Substitutions in a nanobody against a MoaF-like domain

The target is a MoaF-like domain-containing protein from Flammeovirgaceae: MNKKDLAGKTLVYAYDNGESYQLDFEEKLVKWTCIAGSAKGYSGTEIYDFAEVAPDILFVSWLEKSREVVSAVFNLNTMKVFCSYVYEMEKHQWEGKIISFSGR

The starting nanobody (both chains are numbered sequentially): QVQLVESGGGLVQAGGSLRLSCAASGSTILFHIAGWYRQAPGKQRELVATINYLGITKYADSVKGRFTISRDNAKNTVYLQMNSLKPEDTAVYYCRHEYFTDDDEEDYWGQGTQVTVSS

Here is the predicted structure of the unmutated complex.
């Protein structure tokens, strides 16, 4: 799978802390939307990097315009997500569950 | 146009507390990063605290453990709770809201509110 294969797909996931996100992929851009939790209603569109690091294990990363760094691993075999998030040189790490991965 | 209005400043004795508020008007969207800055006479403006859209906060070392930045998204308002105030906290306090859109960055400052801590 490459970025062309990812284009048009939507990924929904929820962290154990109660925050939930939707990613809408295009070939060069990803739109992220917080759909539940304290940041509900926030969204952004970012240039992203992508690799399928093993079969059905997706590594996605981007720099948000507000200067946060997001790196996430989506394991479609286990339906788990792991995220490293950096703001102001401080790292935060969360994990959670993939709800869906669908689209054309 | 977004306008930021600070309130809650004033005169307080050392060891006291104040709560600053920064209300945004004229905006239909929420900030991505908000912060409080301060400037004492003869000094450069310095960062006091920031909060991002996820609620993640950062503080200047001089205020850690004494000040708390928070937000109320329903009111489009950011707060600075200042406890255990010291004379060196005396300054004009400014709020700042940063908005990041797909095409632009917008950066707004309040006019400032005076905080004076007497010994």
């Amino acid at each position: 799978m490459n970025k062309k294969d990812l284009a048009g797909k939507t990924l929904v996931y929820a962290y154990d802390n109660g925050e939930s996100y939707q990613l809408d992929f295009e070939e060069k851009l990803v739109k992220w939307t917080c759909i539940a939790g304290s940041a509900k209603g926030y969204s952004g569109t970012e240039i992203y990097d992508f690799a399928e690091v093993a079969p059905d294990i997706l590594f996605v990363s981007w720099l948000e315009k507000s200067r946060e760094v997001v790196s996430a691993v989506f394991n479609l075999n286990t339906m788990k997500v792991f995220c490293s998030y950096v703001y102001e040189m401080e790292k935060h790490q969360w994990e959670g569950k993939i709800i869906s991965f669908s689209g054309r | 146009q977004v306008q930021l209005v600070e309130s809650g400043g004033g005169l307080v004795q050392a060891g006291g507390s104040l709560r600053l508020s920064c209300a945004a008007s004229g905006s239909t969207i929420l900030f991505h990063i908000a912060g409080w800055y301060r400037q004492a006479p003869g000094k450069q403006r310095e960062l006091v605290a920031t909060i991002n859209y996820l609620g993640i906060t950062k503080y200047a070392d001089s205020v850690k453990g004494r000040f708390t930045i928070s937000r109320d998204n329903a009111k489009n308002t950011v707060y600075l709770q200042m406890n255990s105030l010291k004379p060196e906290d005396t300054a004009v306090y400014y709020c700042r809201h940063e908005y990041f859109t797909d095409d632009d960055e917008e950066d707004y400052w309040g006019q400032g509110t005076q905080v004076t801590v007497s010994s």

Nothing here is measured in the lab: the structures are predicted, and each outcome is a computed judgement of the modelled interface.

1. The first trial combines L30→N and H32→R in the nanobody's CDR1, and predicted affinity is lower. In the starting design, L30 packs against target Y42, while H32 only grazes target Y42, S43 and S66. The variant cannot be placed on the target with confidence, so there are no new contacts to interpret. The starting design remains the parent, the best so far and the basis for the next trial.

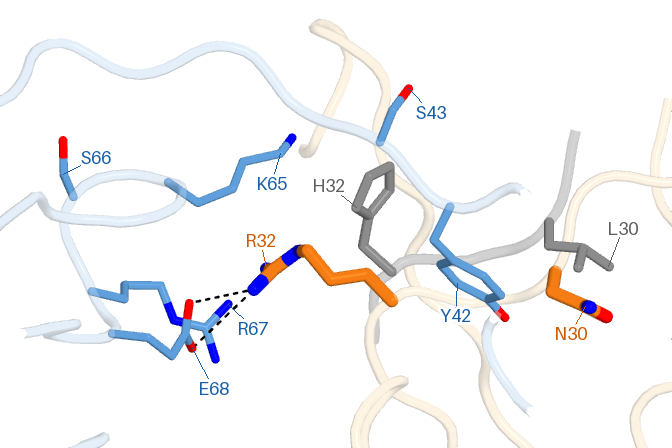
H32→R and L30→N near target Y42, S43 and S66, with old side chains in gray, new ones in orange and target residues in blue. Each close-up shows one of several predicted models, with close polar atoms joined by dashes; only those that persist from model to model count as bonds in the text.

2. K58→H, in CDR2, is expected to help. The lysine lies against target E88; histidine keeps that contact and adds a hydrogen bond to target E90. A compact polar ring may suit this acidic spot better than a flexible chain. Although framework R71 loses its hydrogen bond to the backbone of target S38, this design becomes the parent.

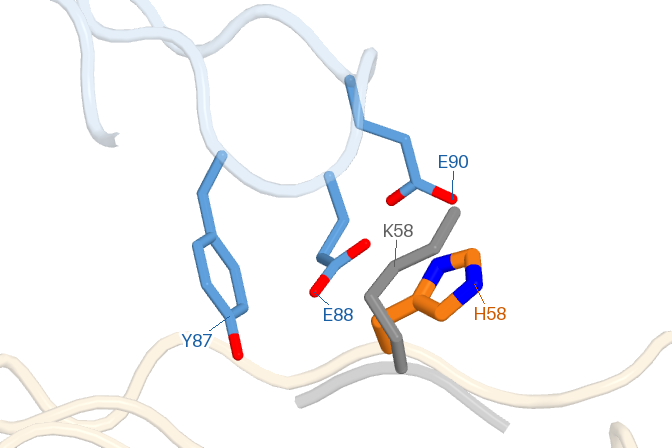
K58→H beside target Y87, E88 and E90.

3. Pairing H32→F in CDR1 with Y53→N in CDR2 is predicted to be very damaging. Phenylalanine extends the histidine's contact with target Y42 to target W32 and S66. Asparagine, however, keeps only Y42, giving up the tyrosine's packing on W32 and its hydrogen bond to target E64. The shorter reach at 53 is a plausible cause, though not an isolated one, and neither substitution is kept.

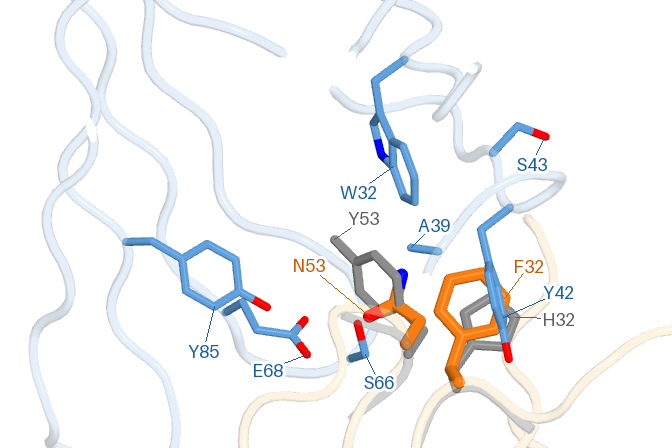
Y53→N and H32→F with target W32, Y42 and S66.

4. With N52→R alone, the nanobody is expected to be a much weaker binder. In the parent, this CDR2 asparagine hydrogen bonds to target E68 and Y85 and rests against Y87. No reliable complex emerges with arginine, which is dropped. I would infer that the site needs a small polar group, even with a glutamate close by.

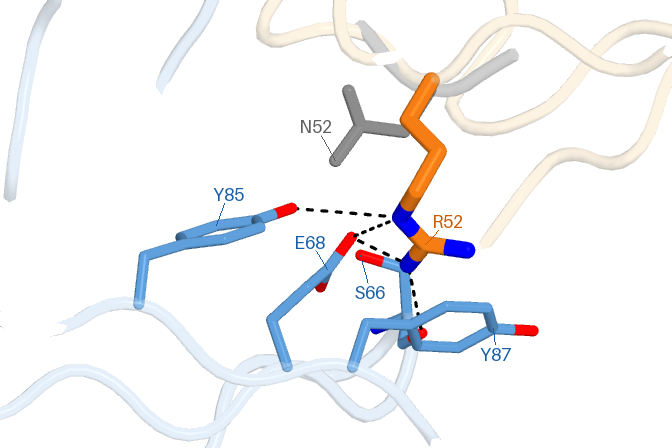
N52→R among target E68, Y85 and Y87.

5. Predicted affinity is far lower with I33→F in CDR1 and Y53→V in CDR2. The parent's I33 packs on target S66 and Y87, and its Y53 reaches target W32, Y42 and E64. The variant's placement is uncertain. Extra bulk at 33, lost reach at 53, or both could be responsible, and the parent stays.

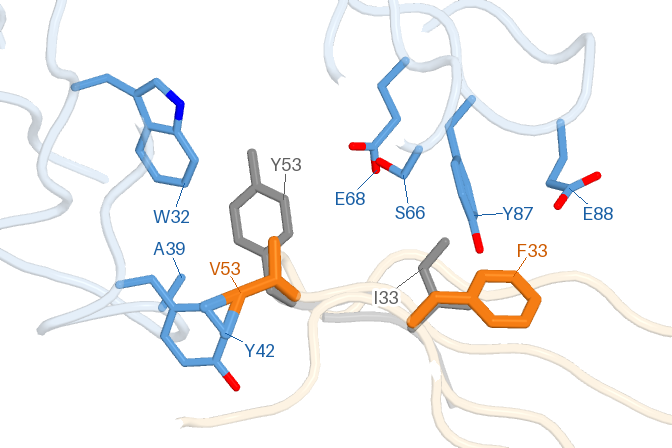
Y53→V and I33→F near target W32, Y42, S66 and Y87.

6. F100→Y, in CDR3, is predicted to be tolerated, with no real gain. Either ring lies against target K65 and S66, and the tyrosine hydroxyl adds a hydrogen bond to target R67. That bond may do little more than replace one to water. The parent keeps phenylalanine.

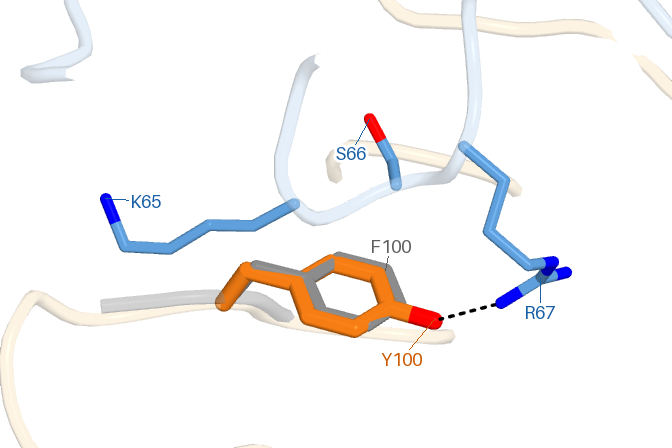
F100→Y against target K65, S66 and R67.

7. Together, I33→Q in CDR1 and D102→T in CDR3 are expected to hurt badly. A polar amide replaces the hydrophobic side chain on target S66 and Y87, and the charge that pairs with target K65 is removed. Either could matter, but there is no trustworthy model of the complex to inspect. The pair is discarded.

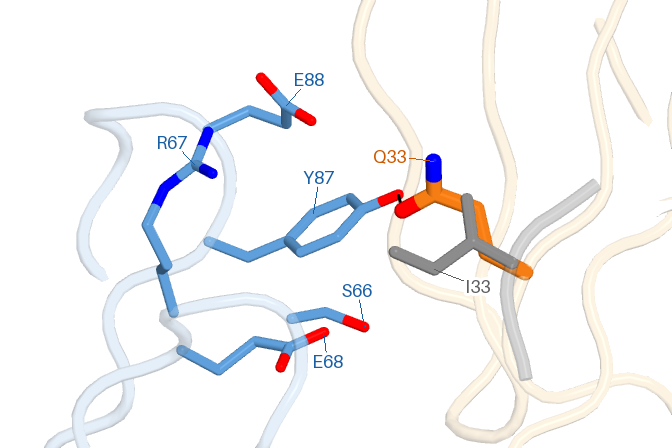
I33→Q near target S66 and Y87.

8. L30→I in CDR1 with H58→R in CDR2 is predicted to be very harmful. Isoleucine packs on target Y42 just as leucine does. Arginine stays against target E88, hydrogen bonds to its backbone and turns the histidine's hydrogen bond with target E90 into a salt bridge. These contacts look favorable and do not explain the loss. The parent is unchanged.

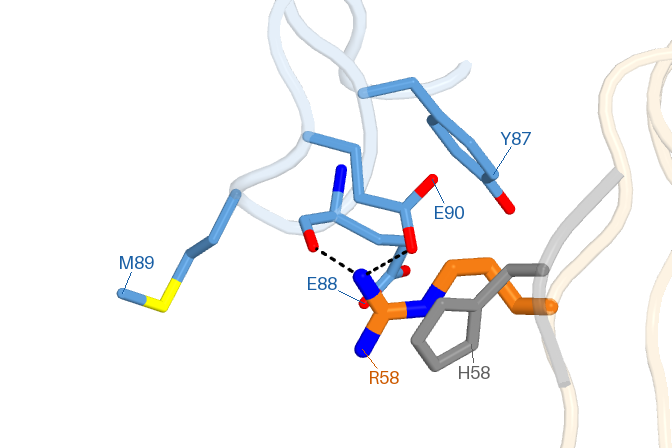
H58→R beside target E88 and E90.

9. Combining L30→N in CDR1 with L54→R in CDR2 is predicted to be advantageous. Asparagine gives up most of the leucine's contact with target Y42. At 54, where the parent's leucine packs on target Y85, arginine lies against target Y21, Y85 and W94, hydrogen bonds to Y21 and forms a salt bridge with target E19. Its flat, charged tip is well suited to aromatic rings with an acid nearby, which probably accounts for the gain, though it is not tested alone. Both substitutions pass into the new parent.

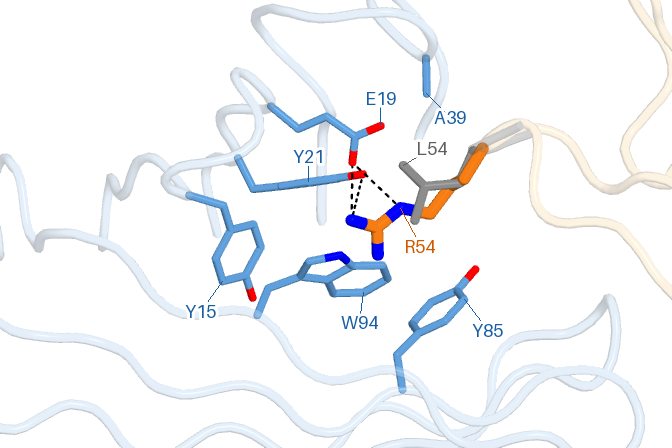
L54→R among target E19, Y21, Y85 and W94.

10. I56→P in CDR2 and D102→Y in CDR3 give what is expected to be a far weaker binder. The parent's I56 nestles among target Y85, Y87, H92 and W94, while its D102 pairs with target K65 and hydrogen bonds to the backbone of T45. The variant finds no convincing position and is dropped. Proline may distort the loop, and tyrosine cannot supply the aspartate's charge.

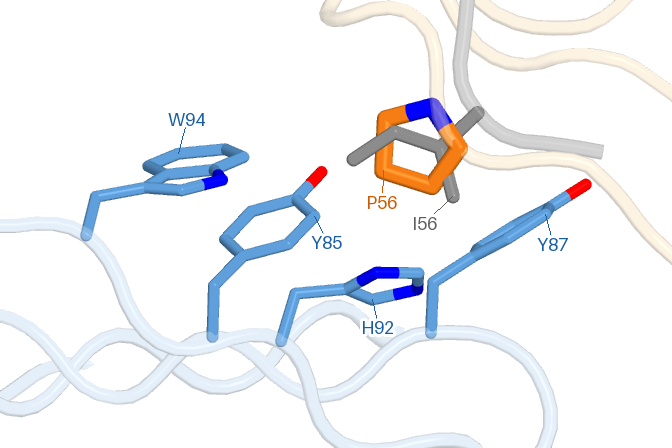
I56→P at target Y85, Y87, H92 and W94.

11. With F31→Y in CDR1 and I56→S in CDR2, predicted affinity is much lower. Residue 31 keeps its backbone hydrogen bond to target Y42, but serine retains only Y87 from the isoleucine's aromatic cluster. Binder H32 also loses target Y42, and binder Y53 loses target A39. Underfilling the cluster seems the likelier cause, and neither substitution is carried forward.

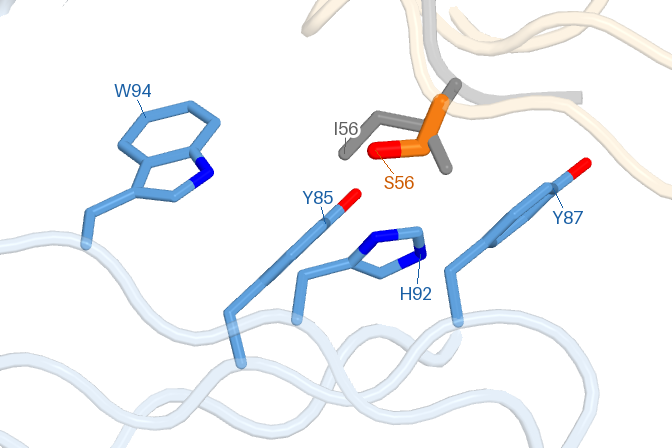
I56→S at target Y85, Y87, H92 and W94.

12. I33→L in CDR1 plus F100→W in CDR3 is predicted to be highly damaging. Leucine still touches target Y87 and tryptophan still touches target K65, but both lose the packing on target S66 that their predecessors make. Since both remain hydrophobic, the fit around S66 may depend on shape. The parent stands.

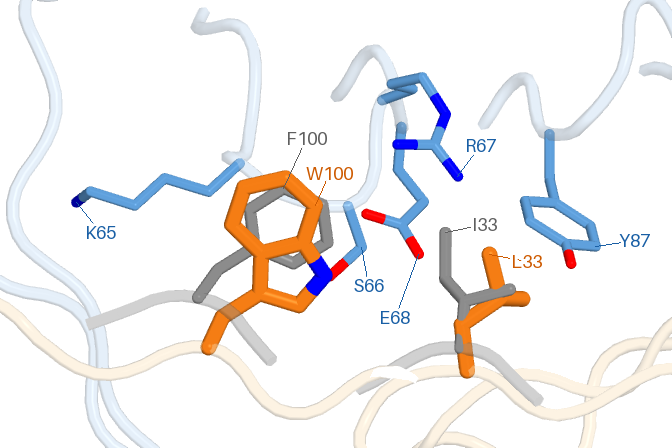
F100→W and I33→L around target K65, S66 and Y87.

13. The CDR2 pair N52→R and H58→K is expected to hurt severely. Arginine forms a salt bridge with target E68 and a hydrogen bond to the S66 backbone, but loses the asparagine's bond to target Y85. Lysine pairs with target E88 and gives up the hydrogen bond to E90. Elsewhere, binder I33, T50 and Y53 lose contacts, while binder R54 and E105 gain salt bridges. The added charge pairs apparently cannot make up for the altered fit, in line with trials 2 and 4, and the variant is set aside.

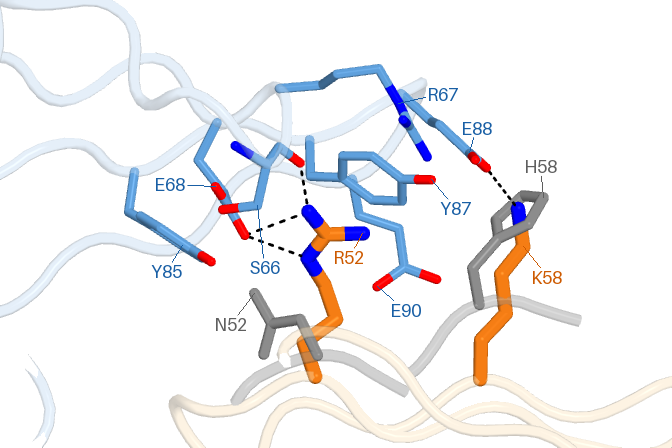
N52→R and H58→K with target E68, Y85, E88 and E90.

14. T28→G, in CDR1, is predicted to be harmless. Neither residue makes a lasting contact with the target, so presumably little is at stake. With nothing gained, threonine stays.

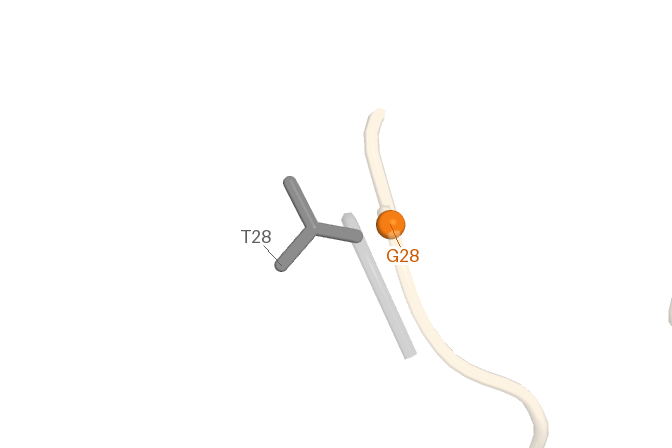
T28→G, with no target residue close enough to be drawn.

15. Predicted affinity is about the same after F31→L in CDR1 and I51→L in CDR2. The hydrogen bond from residue 31 to target Y42 uses the binder's backbone and survives, and residue 51 only brushes target Y87 either way. Binder H32 picks up target S66 and framework K64 pairs with target E90, to no evident benefit. The parent is retained.

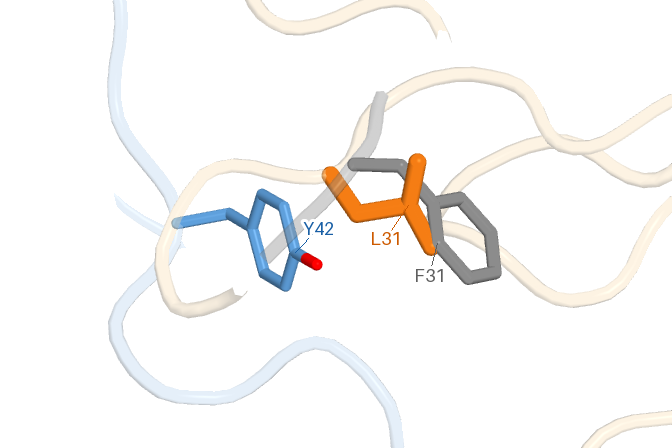
F31→L next to target Y42.

16. Y53→R, in CDR2, is expected to neither help nor hurt. Arginine preserves the packing on target W32 and Y42, loses A39, forms salt bridges with E64 and E68, and hydrogen bonds to Y21. Binder R54 also pairs with E68, while binder N52 loses its bond to that residue and binder I56 loses target W94. Unlike asparagine or valine, arginine is long enough to span this site, which may be why it is tolerated. Tyrosine remains in the parent.

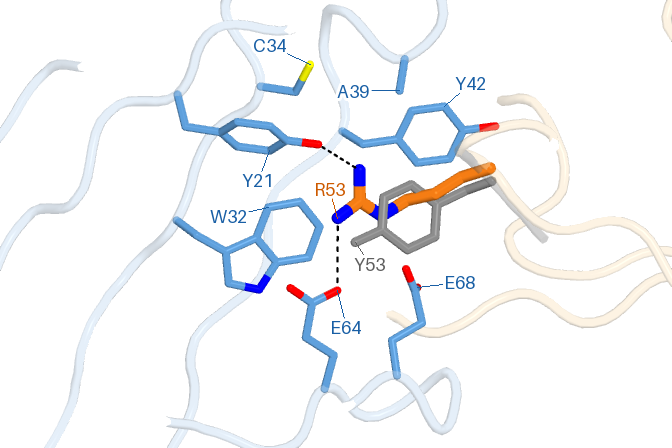
Y53→R among target Y21, W32, Y42, E64 and E68.

17. With H32→R in CDR1 and F100→I in CDR3, the nanobody is expected to be a stronger binder. Where histidine packs only on target Y42, arginine also reaches target W32 and S66 and hydrogen bonds to the S43 backbone. Isoleucine keeps the phenylalanine's contacts with target K65 and S66. Binder D102 now settles against target G44 and T45, and framework K64 pairs with target E90. Both substitutions enter the parent. N30 and R32, unfavorable together in trial 1, now coexist, so their effect appears to depend on the other residues present, and R32 cannot take sole credit.

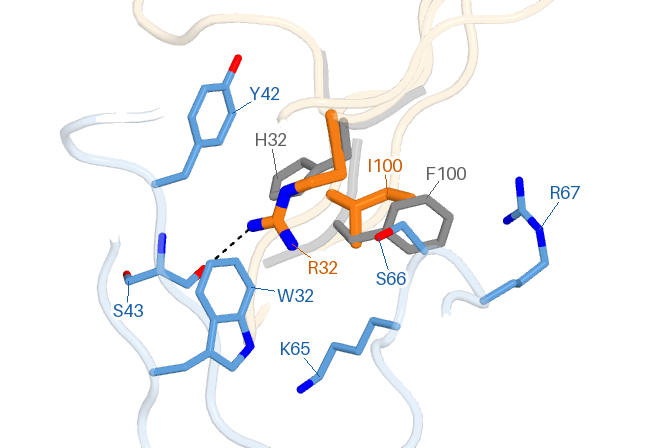
H32→R and F100→I with target W32, Y42, S43, K65 and S66.

18. F31→L in CDR1, now with I51→V in CDR2, is predicted to be neutral. The backbone hydrogen bond to target Y42 persists, and residue 51 still hardly reaches target Y87. Binder I33 gains packing on Y87, framework R71 bonds to Y42, and binder D102 no longer lies close to the like charge of target E46. These shifts bring no net advantage, so the parent is kept.

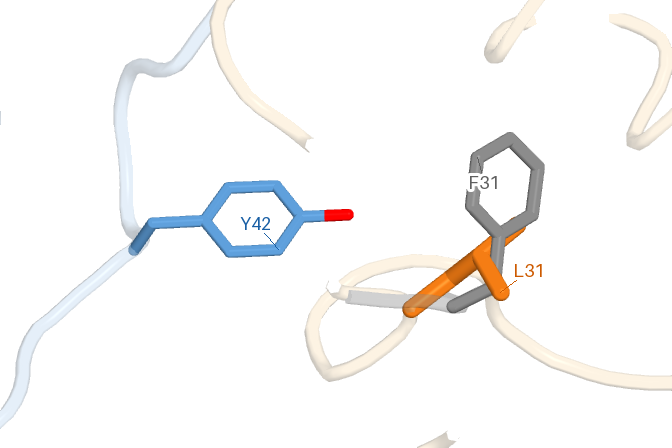
F31→L beside target Y42.

19. E98→D with D102→P, both in CDR3, is predicted to do great harm. The shorter acid at 98 loses the salt bridge to target R67. Proline makes a backbone hydrogen bond with target K65 but gives up the aspartate's salt bridge to it, the packing on target G44 and T45, and the hydrogen bonds to T45. Binder R32 also leaves target S43 and S66 and pairs with E64. Losing both acidic anchors probably explains the drop, and the variant is not kept.

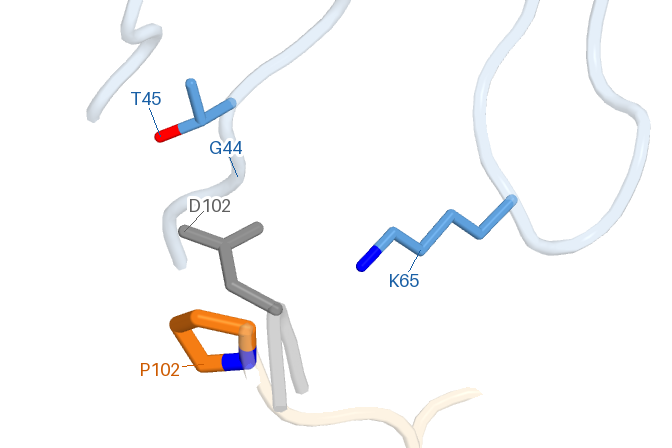
D102→P near target G44, T45 and K65.

The best design is the parent from trial 17, which carries L30→N, H32→R, L54→R, K58→H and F100→I. Its modelled interface is confident, and it is expected to be a much stronger binder than the starting nanobody.

Its sequence is: QVQLVESGGGLVQAGGSLRLSCAASGSTINFRIAGWYRQAPGKQRELVATINYRGITHYADSVKGRFTISRDNAKNTVYLQMNSLKPEDTAVYYCRHEYITDDDEEDYWGQGTQVTVSS

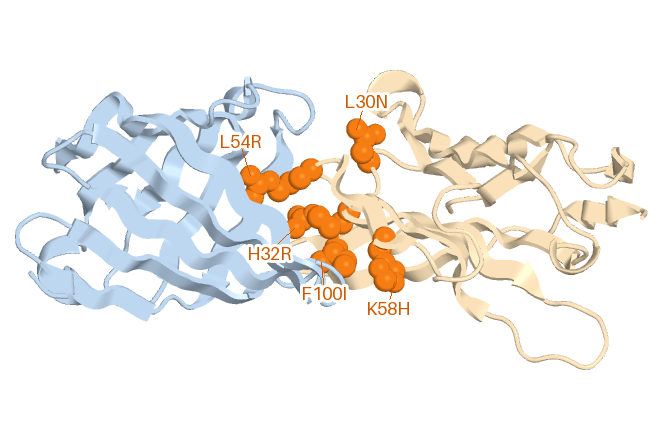
The whole final complex, with the target in pale blue, the nanobody in pale orange and the side chains that differ from the start as orange spheres.

The predictions favor a binder whose CDR2 fits closely against the target's aromatic strands. That means a small hydrogen-bonding asparagine at 52 for target E68 and Y85, and a long side chain at 53, tyrosine or arginine, spanning target W32, Y42 and E64. They also favor arginine at 54 against target Y21, Y85 and W94, a hydrophobic isoleucine at 56 in the aromatic cluster, and histidine at 58 beside target E88 and E90.

Around target S66, the best model has arginine at 32 and isoleucine at 33 and 100, although phenylalanine and tyrosine also fit at 100. The CDR3 acids E98 and D102 meet target R67 and K65. Binder positions 28, 31 and 51 accept the substitutions tried in the neutral trials, with 31 binding through its backbone.

The predictions argue against arginine at 52, short side chains at 53 or 56, replacing I33, and disturbing the CDR3 acids, though all but the first rest on paired substitutions. An extra salt bridge or hydrogen bond does not by itself mean higher predicted affinity, and is best sought where the existing packing stays intact.